The target is the MT0933-like antitoxin protein from Actinopolymorpha.

Target sequence: MQIQKQQVVDFLNQHGQSDKAQAVSQHLPDTIDTDKHADQLKQHGVDPSQLTQGGLGDAAKDVGGKLGL

Starting nanobody binder, numbered sequentially along the chain: QVQLQESGGGLVQAGGSLRLSCAASGRTSIYISVGWFRKAPGKEREFVAAIDVVPGKIYYADSVKGRFAFSRDNAKNTVYLQMNSLKPEDTAVYYCVANLFVLYPDGLLVFSKYWGQGTQVTVSS

Modelled complex:
Amino acid sequence: MQIQKQQVVDFLNQHGQSDKAQAVSQHLPDTIDTDKHADQLKQHGVDPSQLTQGGLGDAAKDVGGKLGL
Amino acid sequence: QVQLQESGGGLVQAGGSLRLSCAASGRTSIYISVGWFRKAPGKEREFVAAIDVVPGKIYYADSVKGRFAFSRDNAKNTVYLQMNSLKPEDTAVYYCVANLFVLYPDGLLVFSKYWGQGTQVTVSS
Repeated sequence: MQIQKQQVVDFLNQHGQSDKAQAVSQHLPDTIDTDKHADQLKQHGVDPSQLTQGGLGDAAKDVGGKLGL
Repeated sequence: QVQLQESGGGLVQAGGSLRLSCAASGRTSIYISVGWFRKAPGKEREFVAAIDVVPGKIYYADSVKGRFAFSRDNAKNTVYLQMNSLKPEDTAVYYCVANLFVLYPDGLLVFSKYWGQGTQVTVSS
């Protein structure tokens, strides 16, 4: 799944995590692939783990796959 | 813990309208992507509508395009599905599904996928 670095940085800054926001900004690419950059994310305190709430699993196949749904 | 809570389902006559809501609660979080899926008896789960929050693009299934409208309220961390011109074939359990960033008190940021428990929509002829 791909996410925008600036979305992560802005969220962290808005919630008192400016040191982490700076680390993410400096060490990760502008578009973050949660699979390819998993180690870099973990190294800077971002856990890319996926948890299935309610035990339903992933049922979306088409558009959900593109959005990580 | 973080939970997605759906509301707004019910029984409605064909041609009528309903508005579904889905709210994320429990911890500080932000939507990365969020959408609605539905499951009718004897059918596979079907995509209905979703948003990729950045860049803000909204997607609709062809079967609902022009009749359903997806929206969200950032201040309340809530998404909506306005369902108009309802047909009996829209009868299903509707699920809210989201990818969230969740911020924990120790500063840990966790990326997680959540499903709501579903809300029943029944459209009578």

All structures, and all judgments of how a substitution affects binding, are computed rather than measured.

## Candidate 1: A98I+K113L

Binder A98 and K113 lie in CDR3; their contacts are unknown because the starting design cannot be placed reliably on the target. The predicted change in binding for A98I+K113L is a decrease. This candidate cannot be placed either, so no contact explains the result.

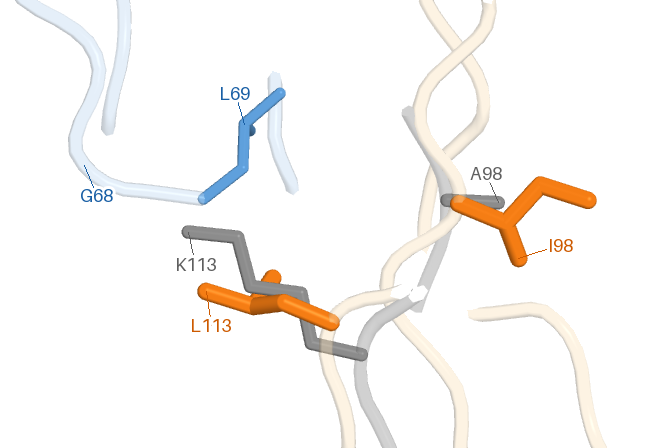
A98I+K113L near target G68 and L69, with the old binder laid onto the new pose (old side chains gray, new ones orange, target residues blue). These views use one predicted model apiece and draw its polar contacts as dashes; a bond that most other predictions lack is treated as absent in the text.

## Candidate 2: Y114G

Binder Y114, in CDR3, has no assignable partner. Carrying Y114G, the binder is predicted to interact more weakly than the starting design. Its position stays uncertain. Glycine removes a ring and loosens the backbone, either of which might matter.

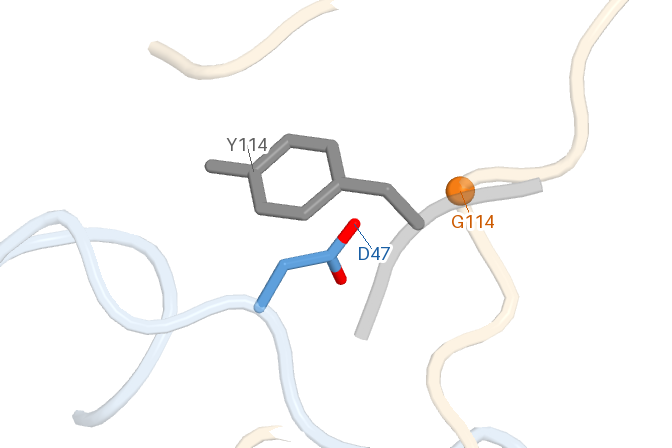
Y114G near target D47, with the old binder laid onto the new pose.

## Candidate 3: S33P+S112A

The contacts of binder S33 (CDR1) and S112 (CDR3) are unknown. The computed outcome of S33P+S112A is a loss of binding. Both hydroxyls go, but no dependable pose emerges and the two effects cannot be separated.

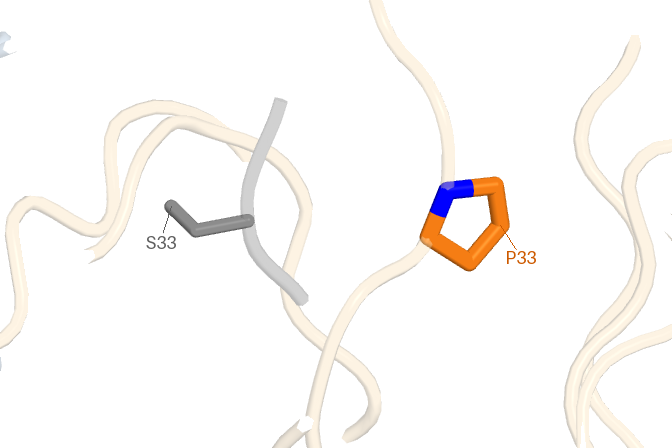
S33P, with the old binder laid onto the new pose and no target residue close enough to draw.

## Candidate 4: V97A

Binder V97 sits at the base of CDR3, its partners undetermined. Prediction places V97A below the starting design. The complex remains unresolved, leaving the cost of the shorter side chain unexplained.

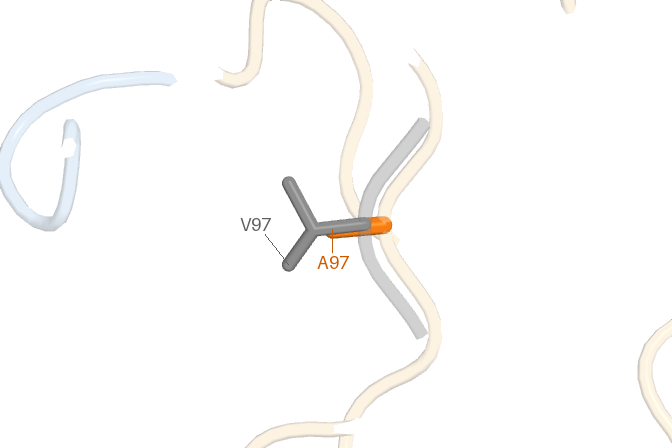
V97A, with the old binder laid onto the new pose and no target residue in drawing range.

## Candidate 5: V54L+L103F

Binder V54 (CDR2) and L103 (CDR3) have no established contacts. The V54L+L103F variant is expected to engage the target less strongly than the starting design. Both side chains grow, but without a trustworthy pose neither can be blamed.

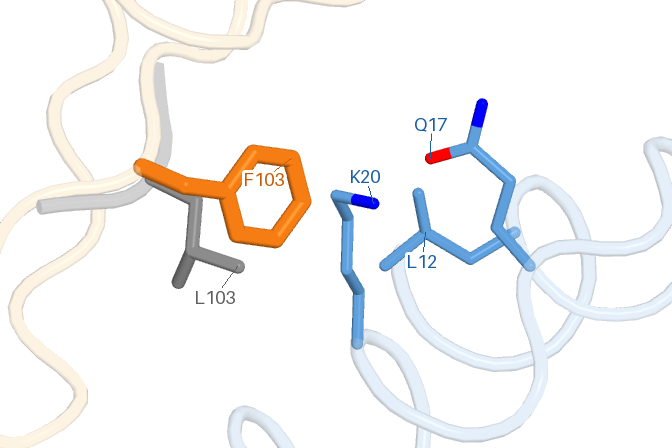
L103F near target L12, Q17 and K20, with the old binder laid onto the new pose.

## Candidate 6: N99S

What binder N99 touches from CDR3 is unknown. The model estimates that N99S diminishes binding, so the starting design stays. Placement is again uncertain, and serine's shorter reach is only a possible cause.

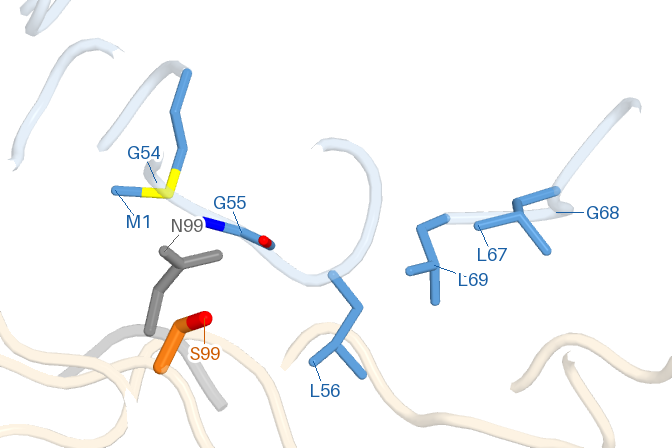
N99S with target M1, G54, G55, L56, L67, G68 and L69.

## Candidate 7: F101L

Binder F101, in CDR3, has no assignable partner. The predicted change in binding for F101L is an increase. The binder now adopts a credible pose, with L101 against target helix residues V8 and F11. The smaller, more flexible leucine may fit this hydrophobic patch better than a rigid ring. F101L is carried forward.

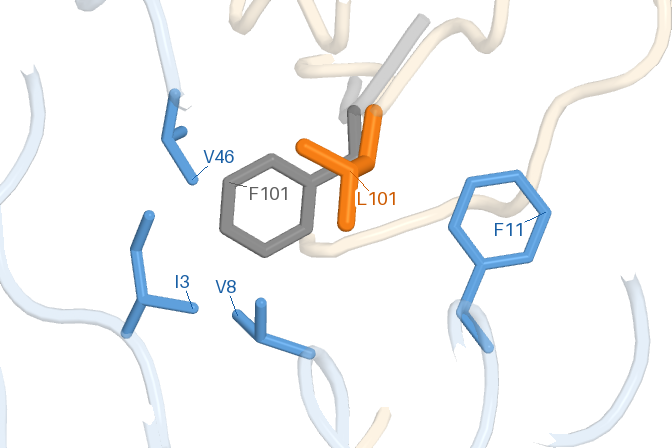
F101L with target I3, V8, F11 and V46.

## Candidate 8: S33P

Binder S33, in CDR1, hydrogen-bonds to the backbone of target L67 and rests against target L69. Carrying S33P, the binder is predicted to interact far more weakly than the best design so far. It can no longer be placed reliably. Proline cannot donate a hydrogen bond and restricts the backbone, both plausible causes.

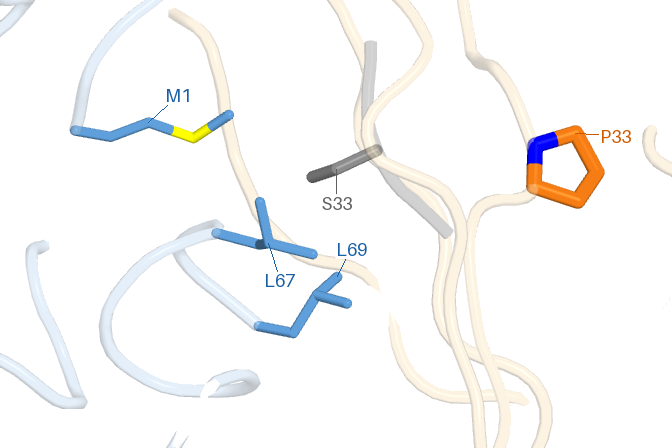
S33P near target M1, L67 and L69, with the variant laid onto the earlier design's pose.

## Candidate 9: Y59V

Binder Y59, in CDR2, lies against target V63 and L67. The computed outcome of Y59V is no real change in binding. V59 keeps no consistent target contact, suggesting that the ring's contacts contribute little in this design. The substitution is not kept.

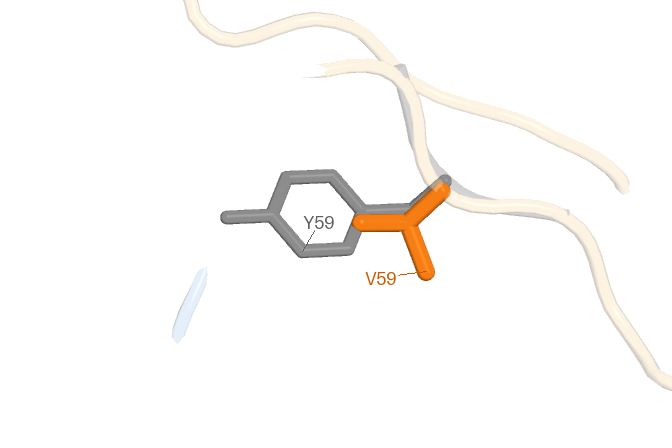
Y59V, with the old binder laid onto the new pose and no target residue near enough to draw.

## Candidate 10: G35T

Binder G35, in CDR1, grazes target L69. Prediction places G35T below the best design so far. The pose becomes uncertain, perhaps because a branched side chain needs room that glycine does not.

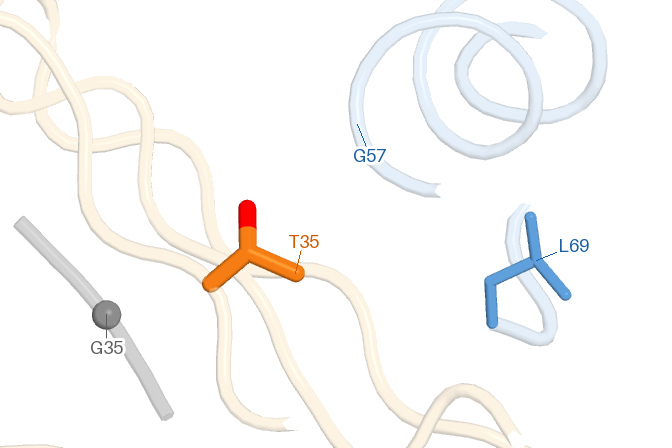
G35T with target G57 and L69.

## Candidate 11: I32T

Binder I32, in CDR1, contacts target M1, I3 and Q7. The I32T variant is expected to engage the target less strongly than the best design so far. No dependable pose remains. The smaller, polar threonine probably covers this largely hydrophobic spot less well.

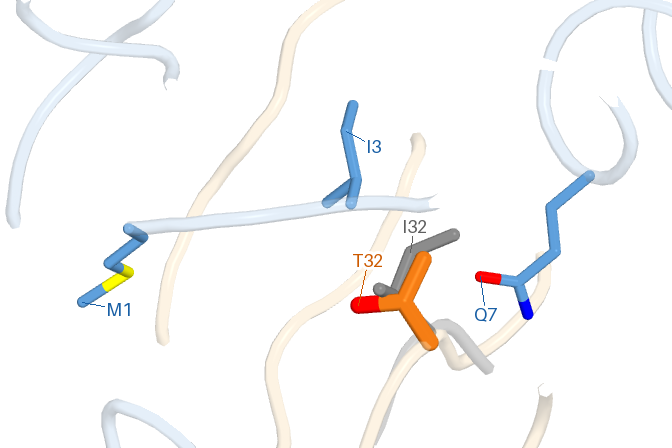
I32T with target M1, I3 and Q7.

## Candidate 12: T28N

Binder T28, in CDR1, sits against target F11 and H15. The model estimates that T28N diminishes binding. The new contacts cannot be assigned, but threonine's methyl group may suit these rings better than an amide does. Only F101L is retained.

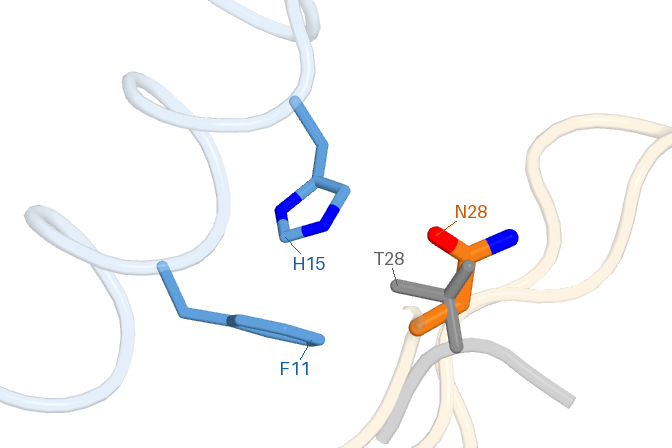
T28N with target F11 and H15.

## Candidate 13: L108R+L109V

In CDR3, binder L108 brushes target K20 and D47. Binder L109 contacts target F11, L12 and V46 and shares a backbone hydrogen bond with D47. The predicted change in binding for L108R+L109V is a large increase.

R108 only grazes target K20, while V109 gives up F11 but keeps L12, V46 and the D47 bond. Nearby, binder N99 gains target L51, and binder F111 trades target M1 and T34 for V8 and V46. Valine may let the loop settle more snugly on the hydrophobic surface, and arginine may suit an exposed position better than leucine. Neither is tested alone, so the credit belongs to the pair. Both are carried forward.

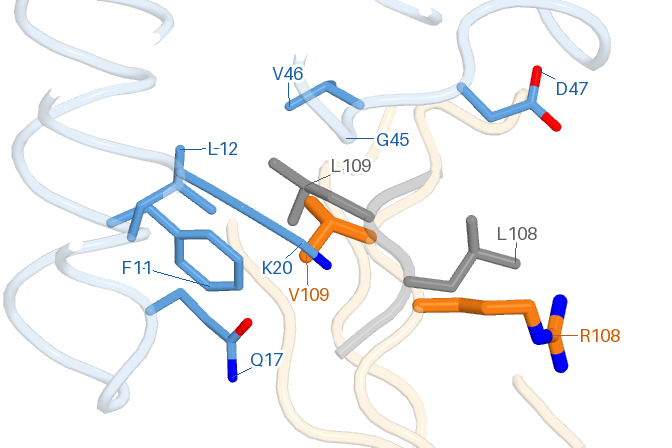
L108R+L109V with target F11, L12, Q17, K20, G45, V46 and D47.

## Candidate 14: I30Y

Binder I30, in CDR1, leans on target F11. Carrying I30Y, the binder has a predicted interaction that about matches the best design so far.

Y30 keeps target F11 and adds packing and a hydrogen bond with Q7. However, binder V110 loses target Q50, and binder F111 returns from target V8 and V46 to M1 and T34. These shifts may cancel the local gain. I30 stays.

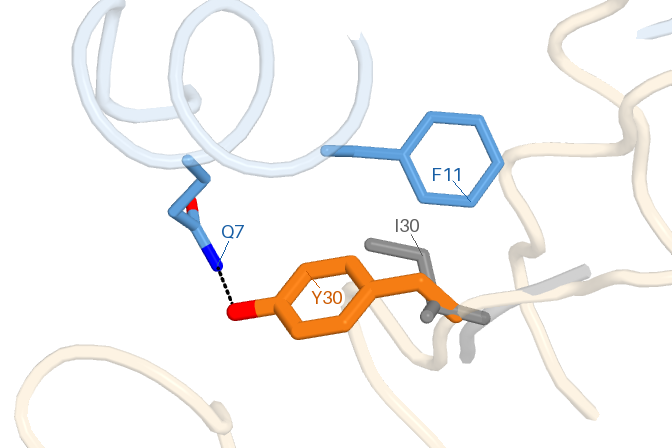
I30Y with target Q7 and F11.

## Candidate 15: S112R

Binder S112, in CDR3, hydrogen-bonds to target Q50. The computed outcome of S112R is essentially unchanged binding. R112 lies against Q50 instead, and this packing may offset the lost bond. S112 stays.

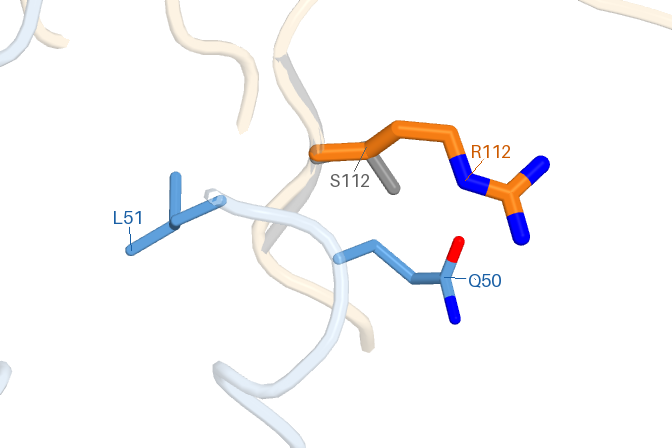
S112R with target Q50 and L51.

## Candidate 16: K113S

Binder K113, in CDR3, rests on target L69. Prediction places K113S above the best design so far.

S113 makes a backbone-to-backbone hydrogen bond with target Q50, nestles against L51, T52 and Q53, and hydrogen-bonds to the backbones of T52 and Q53. Binder N99 gains a bond to the backbone of target G54, while binder F37 loses target L69. A small polar residue probably lets this target loop approach closely enough to bond. That would also fit the failure of bulky K113L to help in candidate 1, although A98I confounds the comparison. K113S is carried forward.

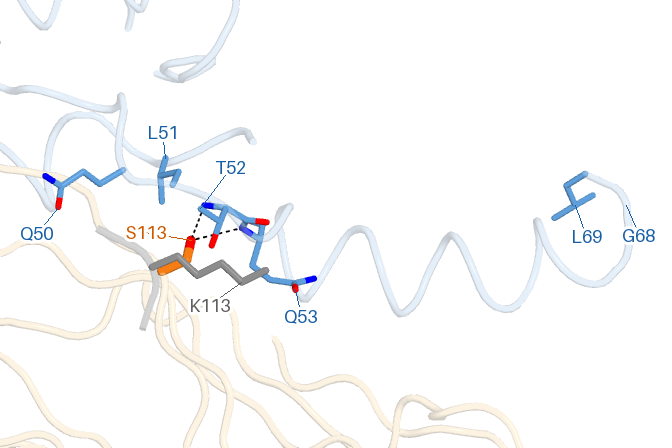
K113S with target Q50, L51, T52, Q53, G68 and L69.

## Candidate 17: Y59A

Binder Y59, in CDR2, now lies against target G57. The Y59A variant is expected to engage the target less strongly than the best design so far.

A59 only skims target V63. Binder S33 and A50 lose target L56, and binder F47 loses target A60, while binder P55, V97 and W115 gain target Q4, L56 and G55, respectively. Alanine may be too small to support the packing around this target helix. Valine's tolerance in candidate 9 could reflect its greater bulk or that design's different contacts. Y59 stays.

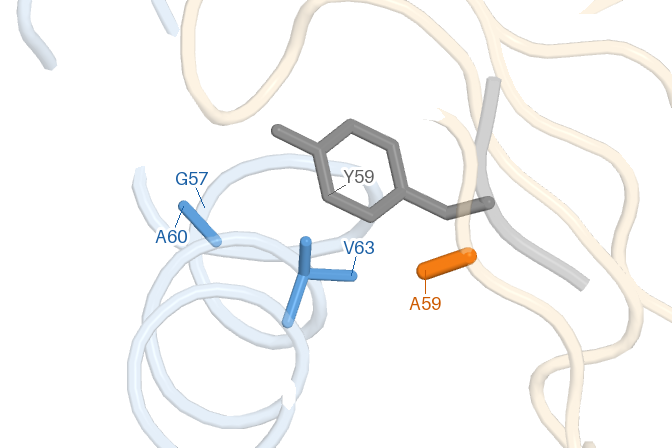
Y59A with target G57, A60 and V63.

## Candidate 18: V54N+S112R

Binder V54 (CDR2) contacts target Q4 and Q7, and binder S112 (CDR3) hydrogen-bonds to target Q50. The model estimates that V54N+S112R leaves binding about the same.

N54 keeps only Q4, R112 rests against Q50, and binder N99 loses its bond to target G54. The lost contacts seem to be minor or compensated. Neither substitution is kept.

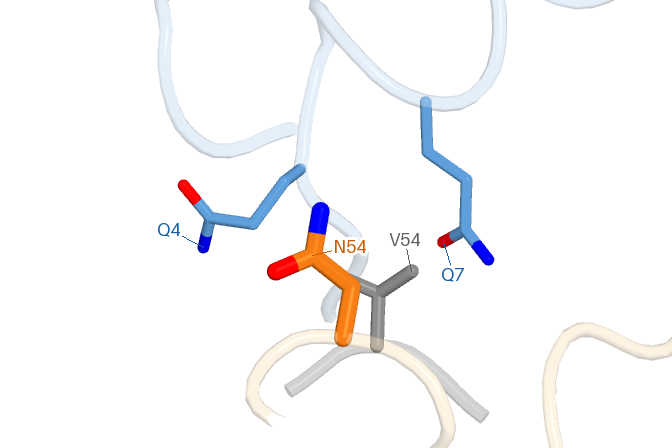
V54N with target Q4 and Q7.

## Final design

The best design overall is candidate 16, carrying F101L+L108R+L109V+K113S. It is predicted to bind far better than the starting design, with moderate confidence in the modelled interface.

Final sequence: QVQLQESGGGLVQAGGSLRLSCAASGRTSIYISVGWFRKAPGKEREFVAAIDVVPGKIYYADSVKGRFAFSRDNAKNTVYLQMNSLKPEDTAVYYCVANLLVLYPDGRVVFSSYWGQGTQVTVSS

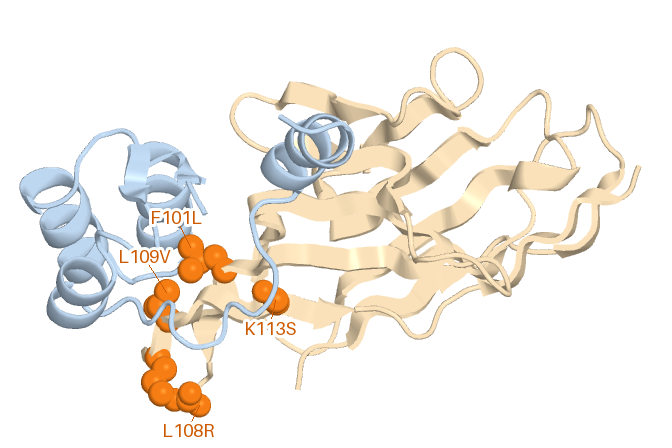
The whole final complex, with the target pale blue, the binder pale orange and side chains that differ from the start as orange spheres.

## What this target wants

The predictions favor a CDR3 that fits closely over target V8, F11, L12, V46 and L51. Binder L101 and V109 supply moderately sized aliphatic side chains, alongside the ring of F111. The evidence for V109 comes only together with R108, which itself makes little contact.

Along the target loop from D47 to G54, they favor hydrogen bonds to the backbone, made by binder N99, V109, F111 and S113. A small polar side chain suits position 113.

In CDR1, they favor keeping T28 against the target's rings, hydrophobic I32 near its N-terminus, and small residues at 33 and 35. Binder position 59 appears to need more bulk than alanine. I30Y, S112R and V54N+S112R are tolerated without benefit, so an added contact need not mean a better design.

The predictions argue most strongly against proline at binder position 33. They also disfavor T28N, I32T and G35T and, in the starting design, trimming V97, N99 or Y114.